# Designing a minibinder against a DUF2188 domain

A phenylalanine at the start of a strand is the most distinctive residue of this site on a DUF2188 domain-containing protein from Xanthomonadaceae. Alongside it lie a strand with backbone available for pairing, a loop leucine and a helix bearing charged side chains. The binder has 92 residues.

Target sequence: MPPISFTLRHNASTFDWVLVEDTGARASVHYLTRTAACADIACDAQVLSRGATVRIHGADGGYESEQRFAA

Starting binder: GERAELEALSEAALAYFLPQGPVDDRNRVGIVRPDGTISYFPRREFLLFAMLAVVLRDPERYRPQREVVYRAIERRLADDPETLRAFRESRQ

This is the structural model for those sequences.
């Protein structure tokens, strides 16, 4: 099965990180830190046996990296 | 002390978020937005997040408590220097 694709963006107004599934099929999830978001995704990728990729933005909105999580 | 300062703020934070939506199967607290969509927040961190949200809306009303909350947030951001710097700058 293809990995689940997410984007993680910072909201400066509320000072939290918002995780959105790229297709829109899942409700958004908010985290205080990027580390907490990535820990949840790593767990989900293994439990669902599907893997995940996450496009991660920087706190200023401009930085972008991609992290992969194995099934 | 810090405990007494946080008790008043936690009551305000819980009252602010009292009309909550469902808790999902991942133990996340749902908040129903005005457009009808639901956003989820991890239950384990919910109270700190809620206290931060209240403090950010009215930082002078909660001046003693906000410093305790800010310190707790900074500790969680210790391994992310970019985000920590952005947080410190937003406090100015």
């Amino acid at each position: 099965m293809p990995p689940i694709s997410f984007t993680l963006r910072h909201n400066a107004s509320t000072f939290d990180w918002v995780l959105v599934e790229d297709t829109g099929a899942r409700a958004s999830v908010h985290y205080l830190t990027r580390t907490a978001a990535c820990a949840d995704i790593a767990c989900d990728a293994q439990v669902l046996s599907r893997g995940a990729t996450v496009r991660i933005h920087g706190a200023d909105g401009g930085y972008e990296s991609e992290q992969r999580f194995a099934a | 002390g810090e405990r007494a300062e946080l008790e008043a703020l936690s009551e305000a934070a819980l009252a602010y978020f009292l009309p909550q939506g469902p808790v999902d199967d991942r133990n996340r607290v749902g908040i129903v937005r005005p457009d009808g969509t639901i956003s989820y927040f991890p239950r384990r961190e919910f109270l700190l997040f809620a206290m931060l949200a209240v403090v950010l809306r009215d930082p002078e009303r909660y001046r003693p408590q906000r410093e305790v909350v800010y310190r707790a947030i900074e500790r969680r951001l210790a391994d992310d220097p970019e985000t920590l710097r952005a947080f410190r700058e937003s406090r100015q």

All structures and binding changes here come from a computer model's assessment of predicted interfaces, not from measurement. Each variant is compared with the baseline, the best design so far, and its substitutions are kept only if it comes out ahead.

## The paired strand and the flanking contacts

Tyr40Phe removes a hydroxyl from the binder's second strand, where Tyr40 rests against target Ala27 and Val29 and forms backbone hydrogen bonds with target Ser28 and His30. The variant underperforms in silico. Phenylalanine retains all those contacts, so they do not explain the loss. Elsewhere, the binder's hydrophobic contacts around target Phe15 and Leu32 are reshuffled.

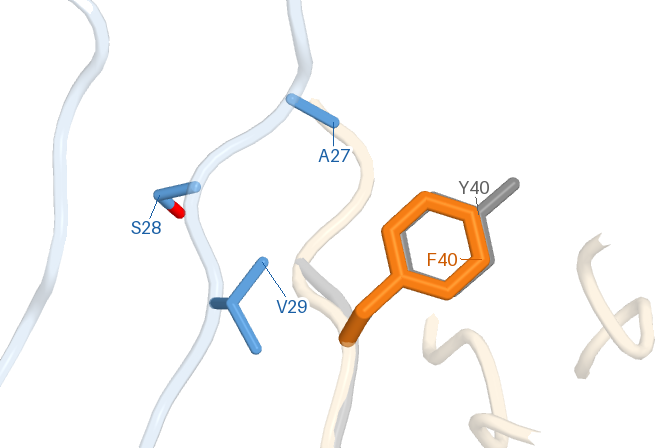
Tyr40Phe beside target Ala27, Ser28 and Val29, with the old side chain gray, the new one orange and target residues blue, as in all the close-ups. Throughout, dashed lines are the polar contacts of just the one model drawn; the text follows the consensus of the predictions, so the two can differ.

Arg26Tyr/Thr83Asp changes two separate regions. Binder Arg26, in a loop, forms a salt bridge with target Asp44, while Thr83 in the fourth helix touches target Phe15 and Trp17. The pair is predicted to impair binding, and the model cannot place the binder reliably. Losing a charge pair could be responsible, as could putting a carboxylate beside aromatic rings.

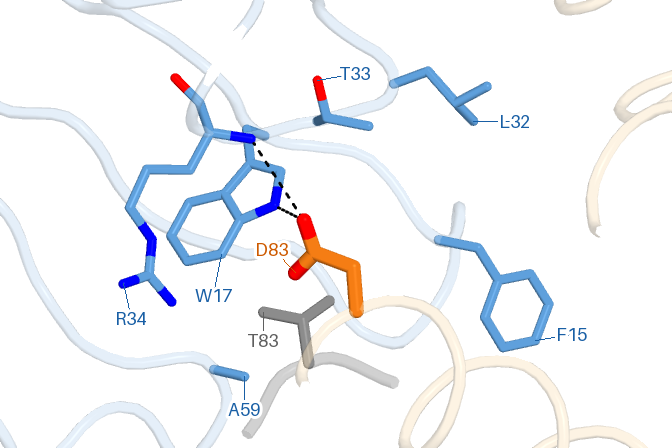
Thr83Asp with target Phe15, Trp17, Leu32, Thr33, Arg34 and Ala59.

## The rings facing target His30 and Leu32

Phe49Tyr adds a hydroxyl to a ring in the binder's second helix that contacts target Asp16 and Leu32. The modelled interface deteriorates, leaving no dependable arrangement to inspect. One possibility is that the longer side chain lacks room here.

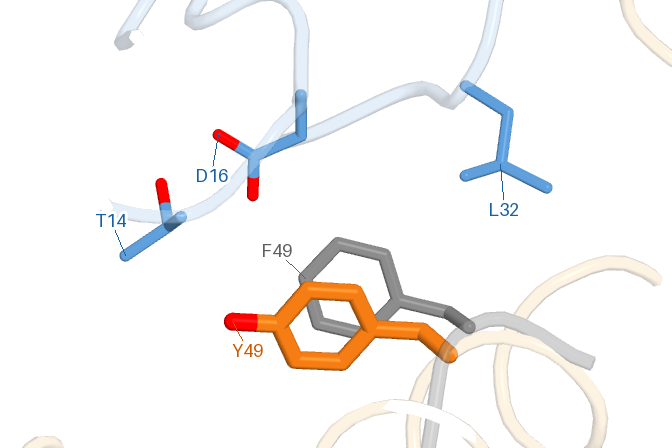
Phe49Tyr near target Thr14, Asp16 and Leu32.

Phe41Ser replaces the binder strand residue whose ring lies against target His30. This variant comes out behind in the prediction, and its docking is uncertain. Serine is probably too small to supply the surface that the ring offers the histidine.

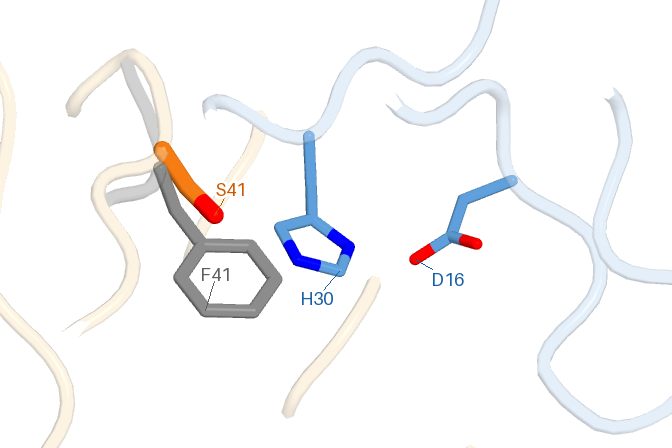
Phe41Ser beside target Asp16 and His30.

Arg33Gln alters the binder's first strand, where the arginine only grazes target His30. Predicted binding is essentially unchanged, so the baseline keeps arginine. Glutamine finds no consistent partner, and although contacts shift elsewhere, including loss of the hydrogen bond from binder Ser39 to target His30, position 33 appears peripheral.

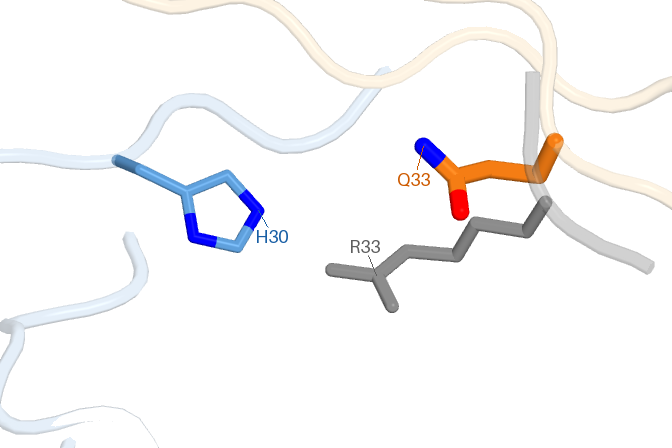
Arg33Gln near target His30.

Ser39Ala/Phe41Leu changes two residues of the paired binder strand. Ser39 hydrogen-bonds to target Ser28 and His30, and Phe41 covers that same histidine. Together the substitutions are predicted to destabilize the complex severely, and no trustworthy placement emerges. Alanine lacks the hydroxyl and leucine lacks the flat ring, but their shares of the damage cannot be separated.

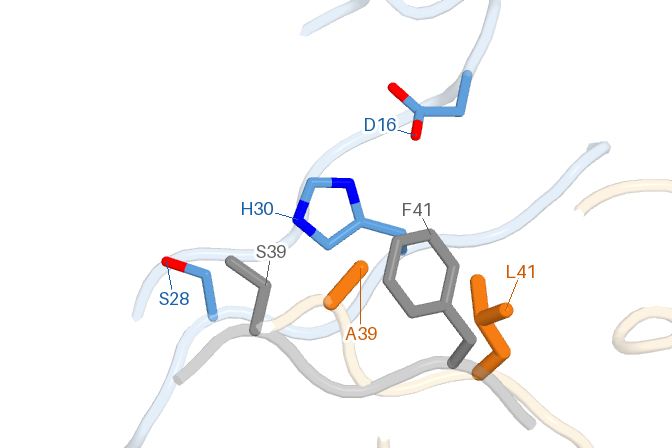
Ser39Ala/Phe41Leu with target Asp16, Ser28 and His30.

Phe49Lys puts a flexible, positive side chain where the binder's ring meets target Asp16 and Leu32. It underperforms by a wide margin in silico, with the binder's position unresolved. Lysine could in principle pair with the aspartate, but it is probably a poor replacement for a compact ring against the leucine.

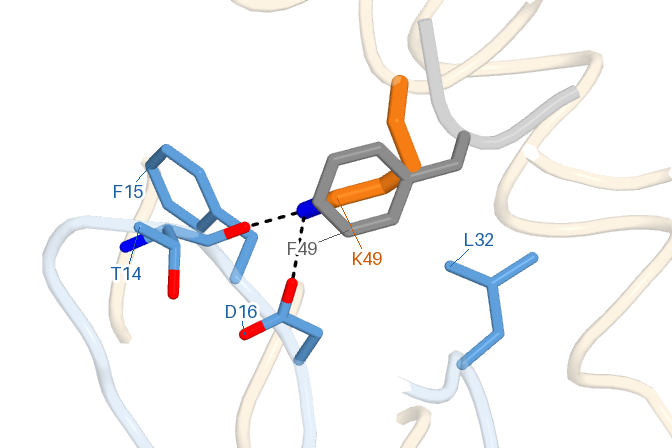
Phe49Lys among target Thr14, Phe15, Asp16 and Leu32.

## The fourth helix, target Phe15 and target Arg34

Phe87Leu swaps an aromatic residue for an aliphatic one in the binder's fourth helix, where Phe87 contacts target Phe15. The modelled interface deteriorates sharply, and the model no longer settles on a convincing complex. Since leucine is also hydrophobic, the result suggests that the size or shape of the ring matters.

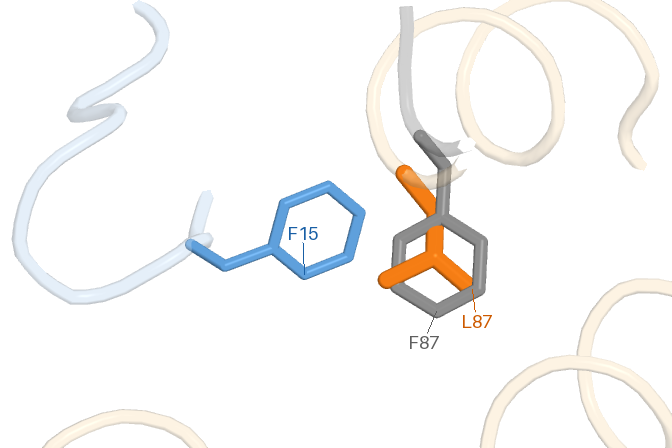
Phe87Leu next to target Phe15.

Glu82Gln neutralizes a well-connected residue in the same binder helix. Glu82 forms a salt bridge with target Arg34, touches target Gly58 and Ala59, and hydrogen-bonds to the Ala59 backbone, though it also sits near the like charge of target Asp60. The substitution is predicted to impair binding and gives no reliable geometry. The salt bridge is likely worth more than any relief from repulsion.

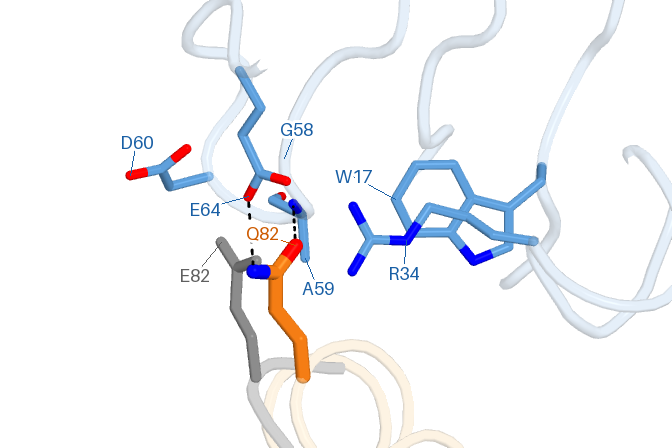
Glu82Gln with target Trp17, Arg34, Gly58, Ala59, Asp60 and Glu64.

## Around target Asp16 and the paired strand

Phe49Arg brings a guanidinium group to the binder position facing target Asp16 and Leu32. The variant comes out behind in the prediction. Arginine keeps both contacts and forms a salt bridge with Asp16, but binder Leu48 loses target Leu32 and binder Thr83 loses target Trp17, while binder Arg76 reaches Leu32. As with lysine, positive charge apparently fails to compensate for the ring.

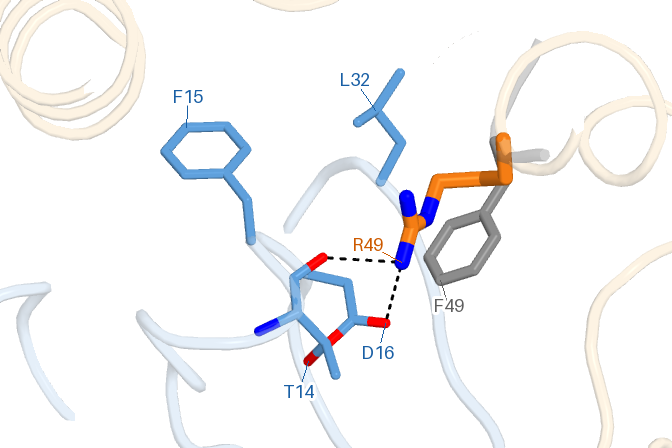
Phe49Arg among target Thr14, Phe15, Asp16 and Leu32.

Phe41Tyr adds a hydroxyl to the binder ring covering target His30. It outperforms the baseline in silico and is carried forward. Tyrosine keeps the histidine contact, with no new hydrogen bond apparent. Binder Leu56, Arg76 and Asp80 gain contacts with target Phe15, Leu32 and Thr33, respectively, while binder Leu77 and Thr83 let go of Phe15. Given the serine and leucine variants, an aromatic ring seems preferred, and the hydroxyl may help by subtly reseating the binder.

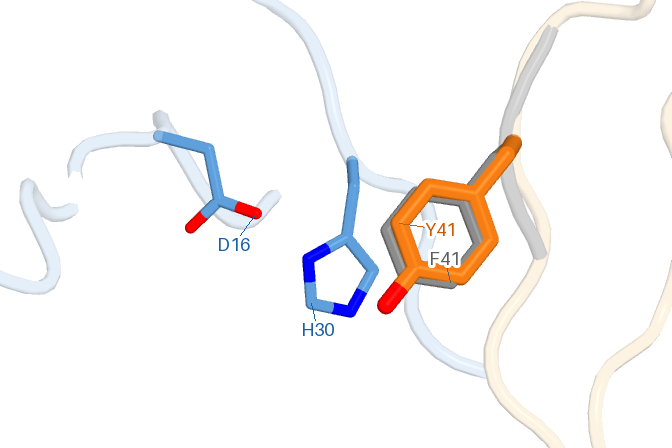
Phe41Tyr beside target Asp16 and His30.

Tyr40Phe now returns with Tyr41 as its neighbor. Binder Tyr40 still touches target Ala27 and Val29 and pairs with the backbone of target Ser28 and His30. The substitution is predicted to destabilize the complex. Its local contacts again survive, and only the contact between binder Asp80 and target Thr33 disappears. The preference for tyrosine thus holds in two backgrounds without an evident structural explanation.

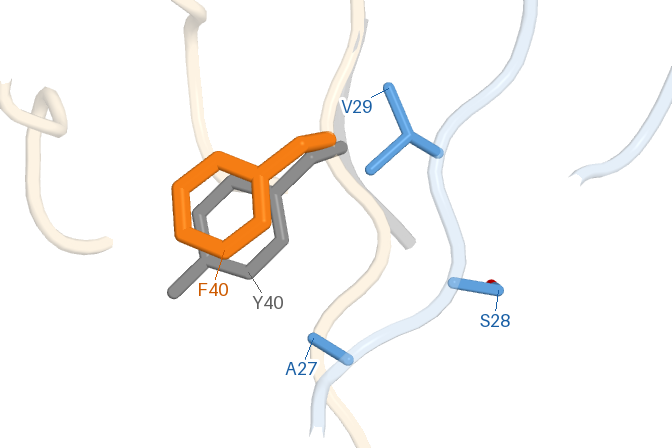
Tyr40Phe in the Tyr41 background, with target Ala27, Ser28 and Val29.

Phe49His/Ser90Gly changes the binder's second and fourth helices. In this baseline, Phe49 contacts target Asp16, His30, Tyr31 and Leu32, and Ser90 touches target Phe15. The modelled interface improves, and both substitutions join the baseline.

His49 keeps its predecessor's contacts except Asp16, while Gly90 only brushes Phe15. Binder Glu45 gains a hydrogen bond to the target Leu32 backbone and binder Leu56 reaches target Thr14, although binder Asp80 loses its salt bridge with target Arg34. A compact ring may fit position 49 better than the longer tyrosine, lysine or arginine, but neither substitution is tested alone, so the credit belongs to the pair.

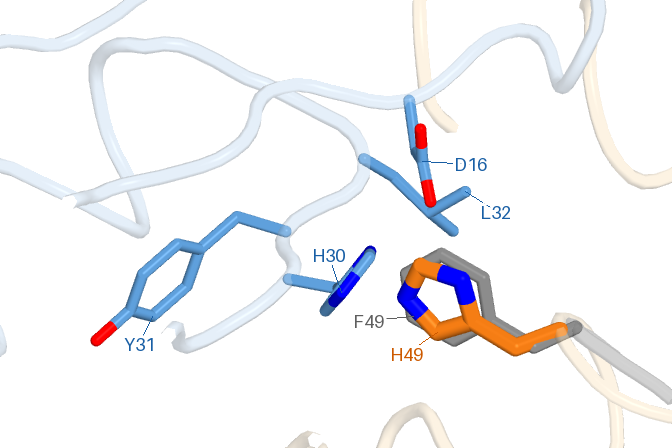
Phe49His with target Asp16, His30, Tyr31 and Leu32.

## The loop facing target Tyr31

Pro42Gln/Glu82Phe combines a loop substitution with one in the fourth helix. Binder Pro42 leans on target Tyr31, while binder Glu82 pairs with target Arg34, contacts target Gly58 and Ala59, and lies near target Glu64. The variant underperforms in silico.

Gln42 still touches Tyr31, but Phe82 merely rests against Arg34, without the salt bridge or the hydrogen bond to the Ala59 backbone. Binder Arg28 also loses its salt bridge to target Asp44, despite a few gains elsewhere. Losing the charge at position 82 is a plausible cause, consistent with Glu82Gln, though Gln42 may contribute.

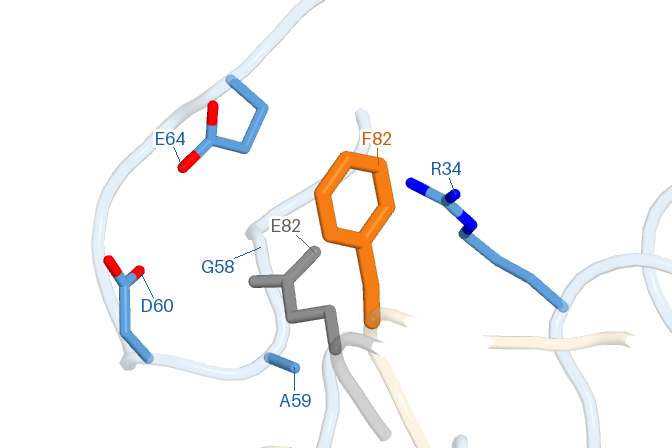
Glu82Phe with target Arg34, Gly58, Ala59, Asp60 and Glu64.

Pro42Ser gives a backbone NH to the binder residue touching target Tyr31. It comes out about level in the prediction and is not kept. Serine retains Tyr31 and adds a backbone hydrogen bond with target His30, and binder Arg44 reaches target Ala36 and Ala39. However, binder Ser39 and Tyr40 lose their hydrogen bonds to target Ser28, and binder Arg26 loses a salt bridge with target Asp40 while approaching the target's own Arg26. Gains and losses seem to cancel.

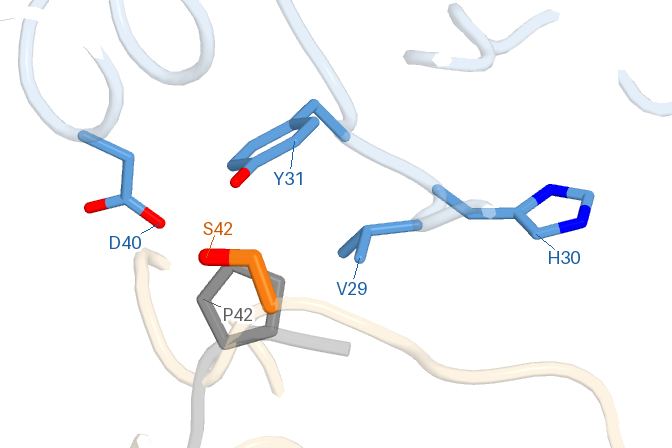
Pro42Ser near target Val29, His30, Tyr31 and Asp40.

## The helices around target Leu32 and Phe15

Ile73Met replaces a branched side chain in the binder's third helix that contacts target Leu32. It is predicted to improve binding and enters the baseline. Methionine keeps that contact, while binder Leu52 now meets target Phe15 and binder Glu82 meets target Trp17. A flexible, unbranched hydrophobic chain may let the surrounding helices settle more closely onto the target.

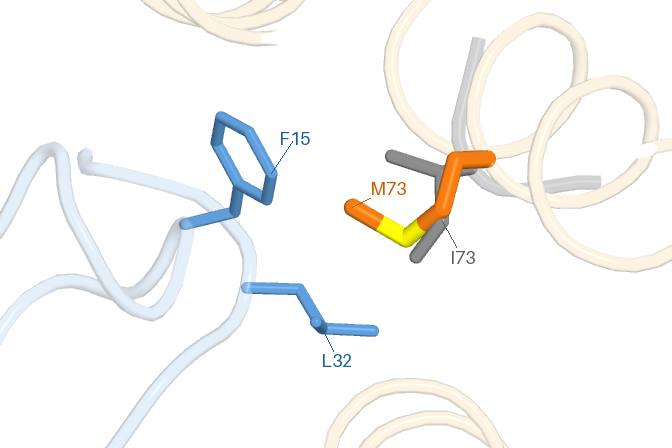
Ile73Met with target Phe15 and Leu32.

Leu56Gln introduces an amide in the binder's second helix, where the leucine touches target Thr14 and Phe15. The modelled interface deteriorates. Glutamine holds on to Phe15 but loses Thr14. A new hydrogen bond from binder Arg26 to the target Asp40 backbone and a contact between binder His49 and target Asp16 do not make up the difference. A nonpolar neighbor probably suits the target's phenylalanine better.

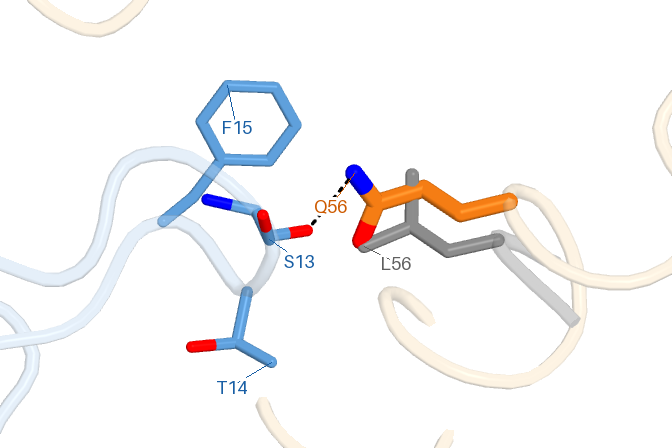
Leu56Gln beside target Ser13, Thr14 and Phe15.

## What this target wants from a binder

The best design carries Phe41Tyr/Phe49His/Ile73Met/Ser90Gly. It comes out far ahead of the starting binder in the prediction, with a confidently modelled interface.

Final binder: GERAELEALSEAALAYFLPQGPVDDRNRVGIVRPDGTISYYPRREFLLHAMLAVVLRDPERYRPQREVVYRAMERRLADDPETLRAFREGRQ

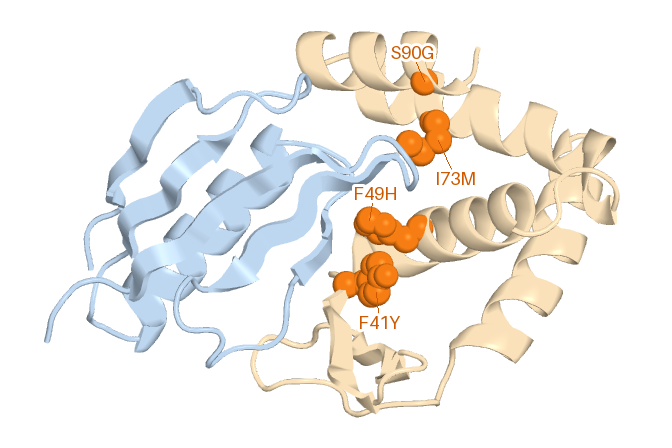
The whole final complex, with the target pale blue, the binder pale orange and the side chains that differ from the start shown as orange spheres.

The predictions favor a binder strand paired with target Ser28 and His30, carrying tyrosine at both 40 and 41. Binder Ser39 adds hydrogen bonds, though its contribution is not isolated. Around target Phe15, they favor an aromatic ring at binder position 87 and a nonpolar side chain at 56, supported by Leu52. Target Leu32 is best served by methionine at binder position 73 and a compact ring at 49, where histidine comes out ahead together with Gly90.

Charge pairs flank these patches. The predictions favor an acid at binder position 82, facing target Arg34. Binder Arg26 and Arg28 pair with target Asp40 and Asp44 in the final model, although neither is tested alone. Binder positions 33 and 42 tolerate glutamine and serine, respectively, without predicted gain.

The predictions argue against replacing the binder's rings at 41, 49 and 87 with nonaromatic side chains, lengthening position 49, removing the hydroxyl at 40, making 56 polar or neutralizing 82. Even a new salt bridge to target Asp16 does not offset the predicted cost of giving up the ring at 49.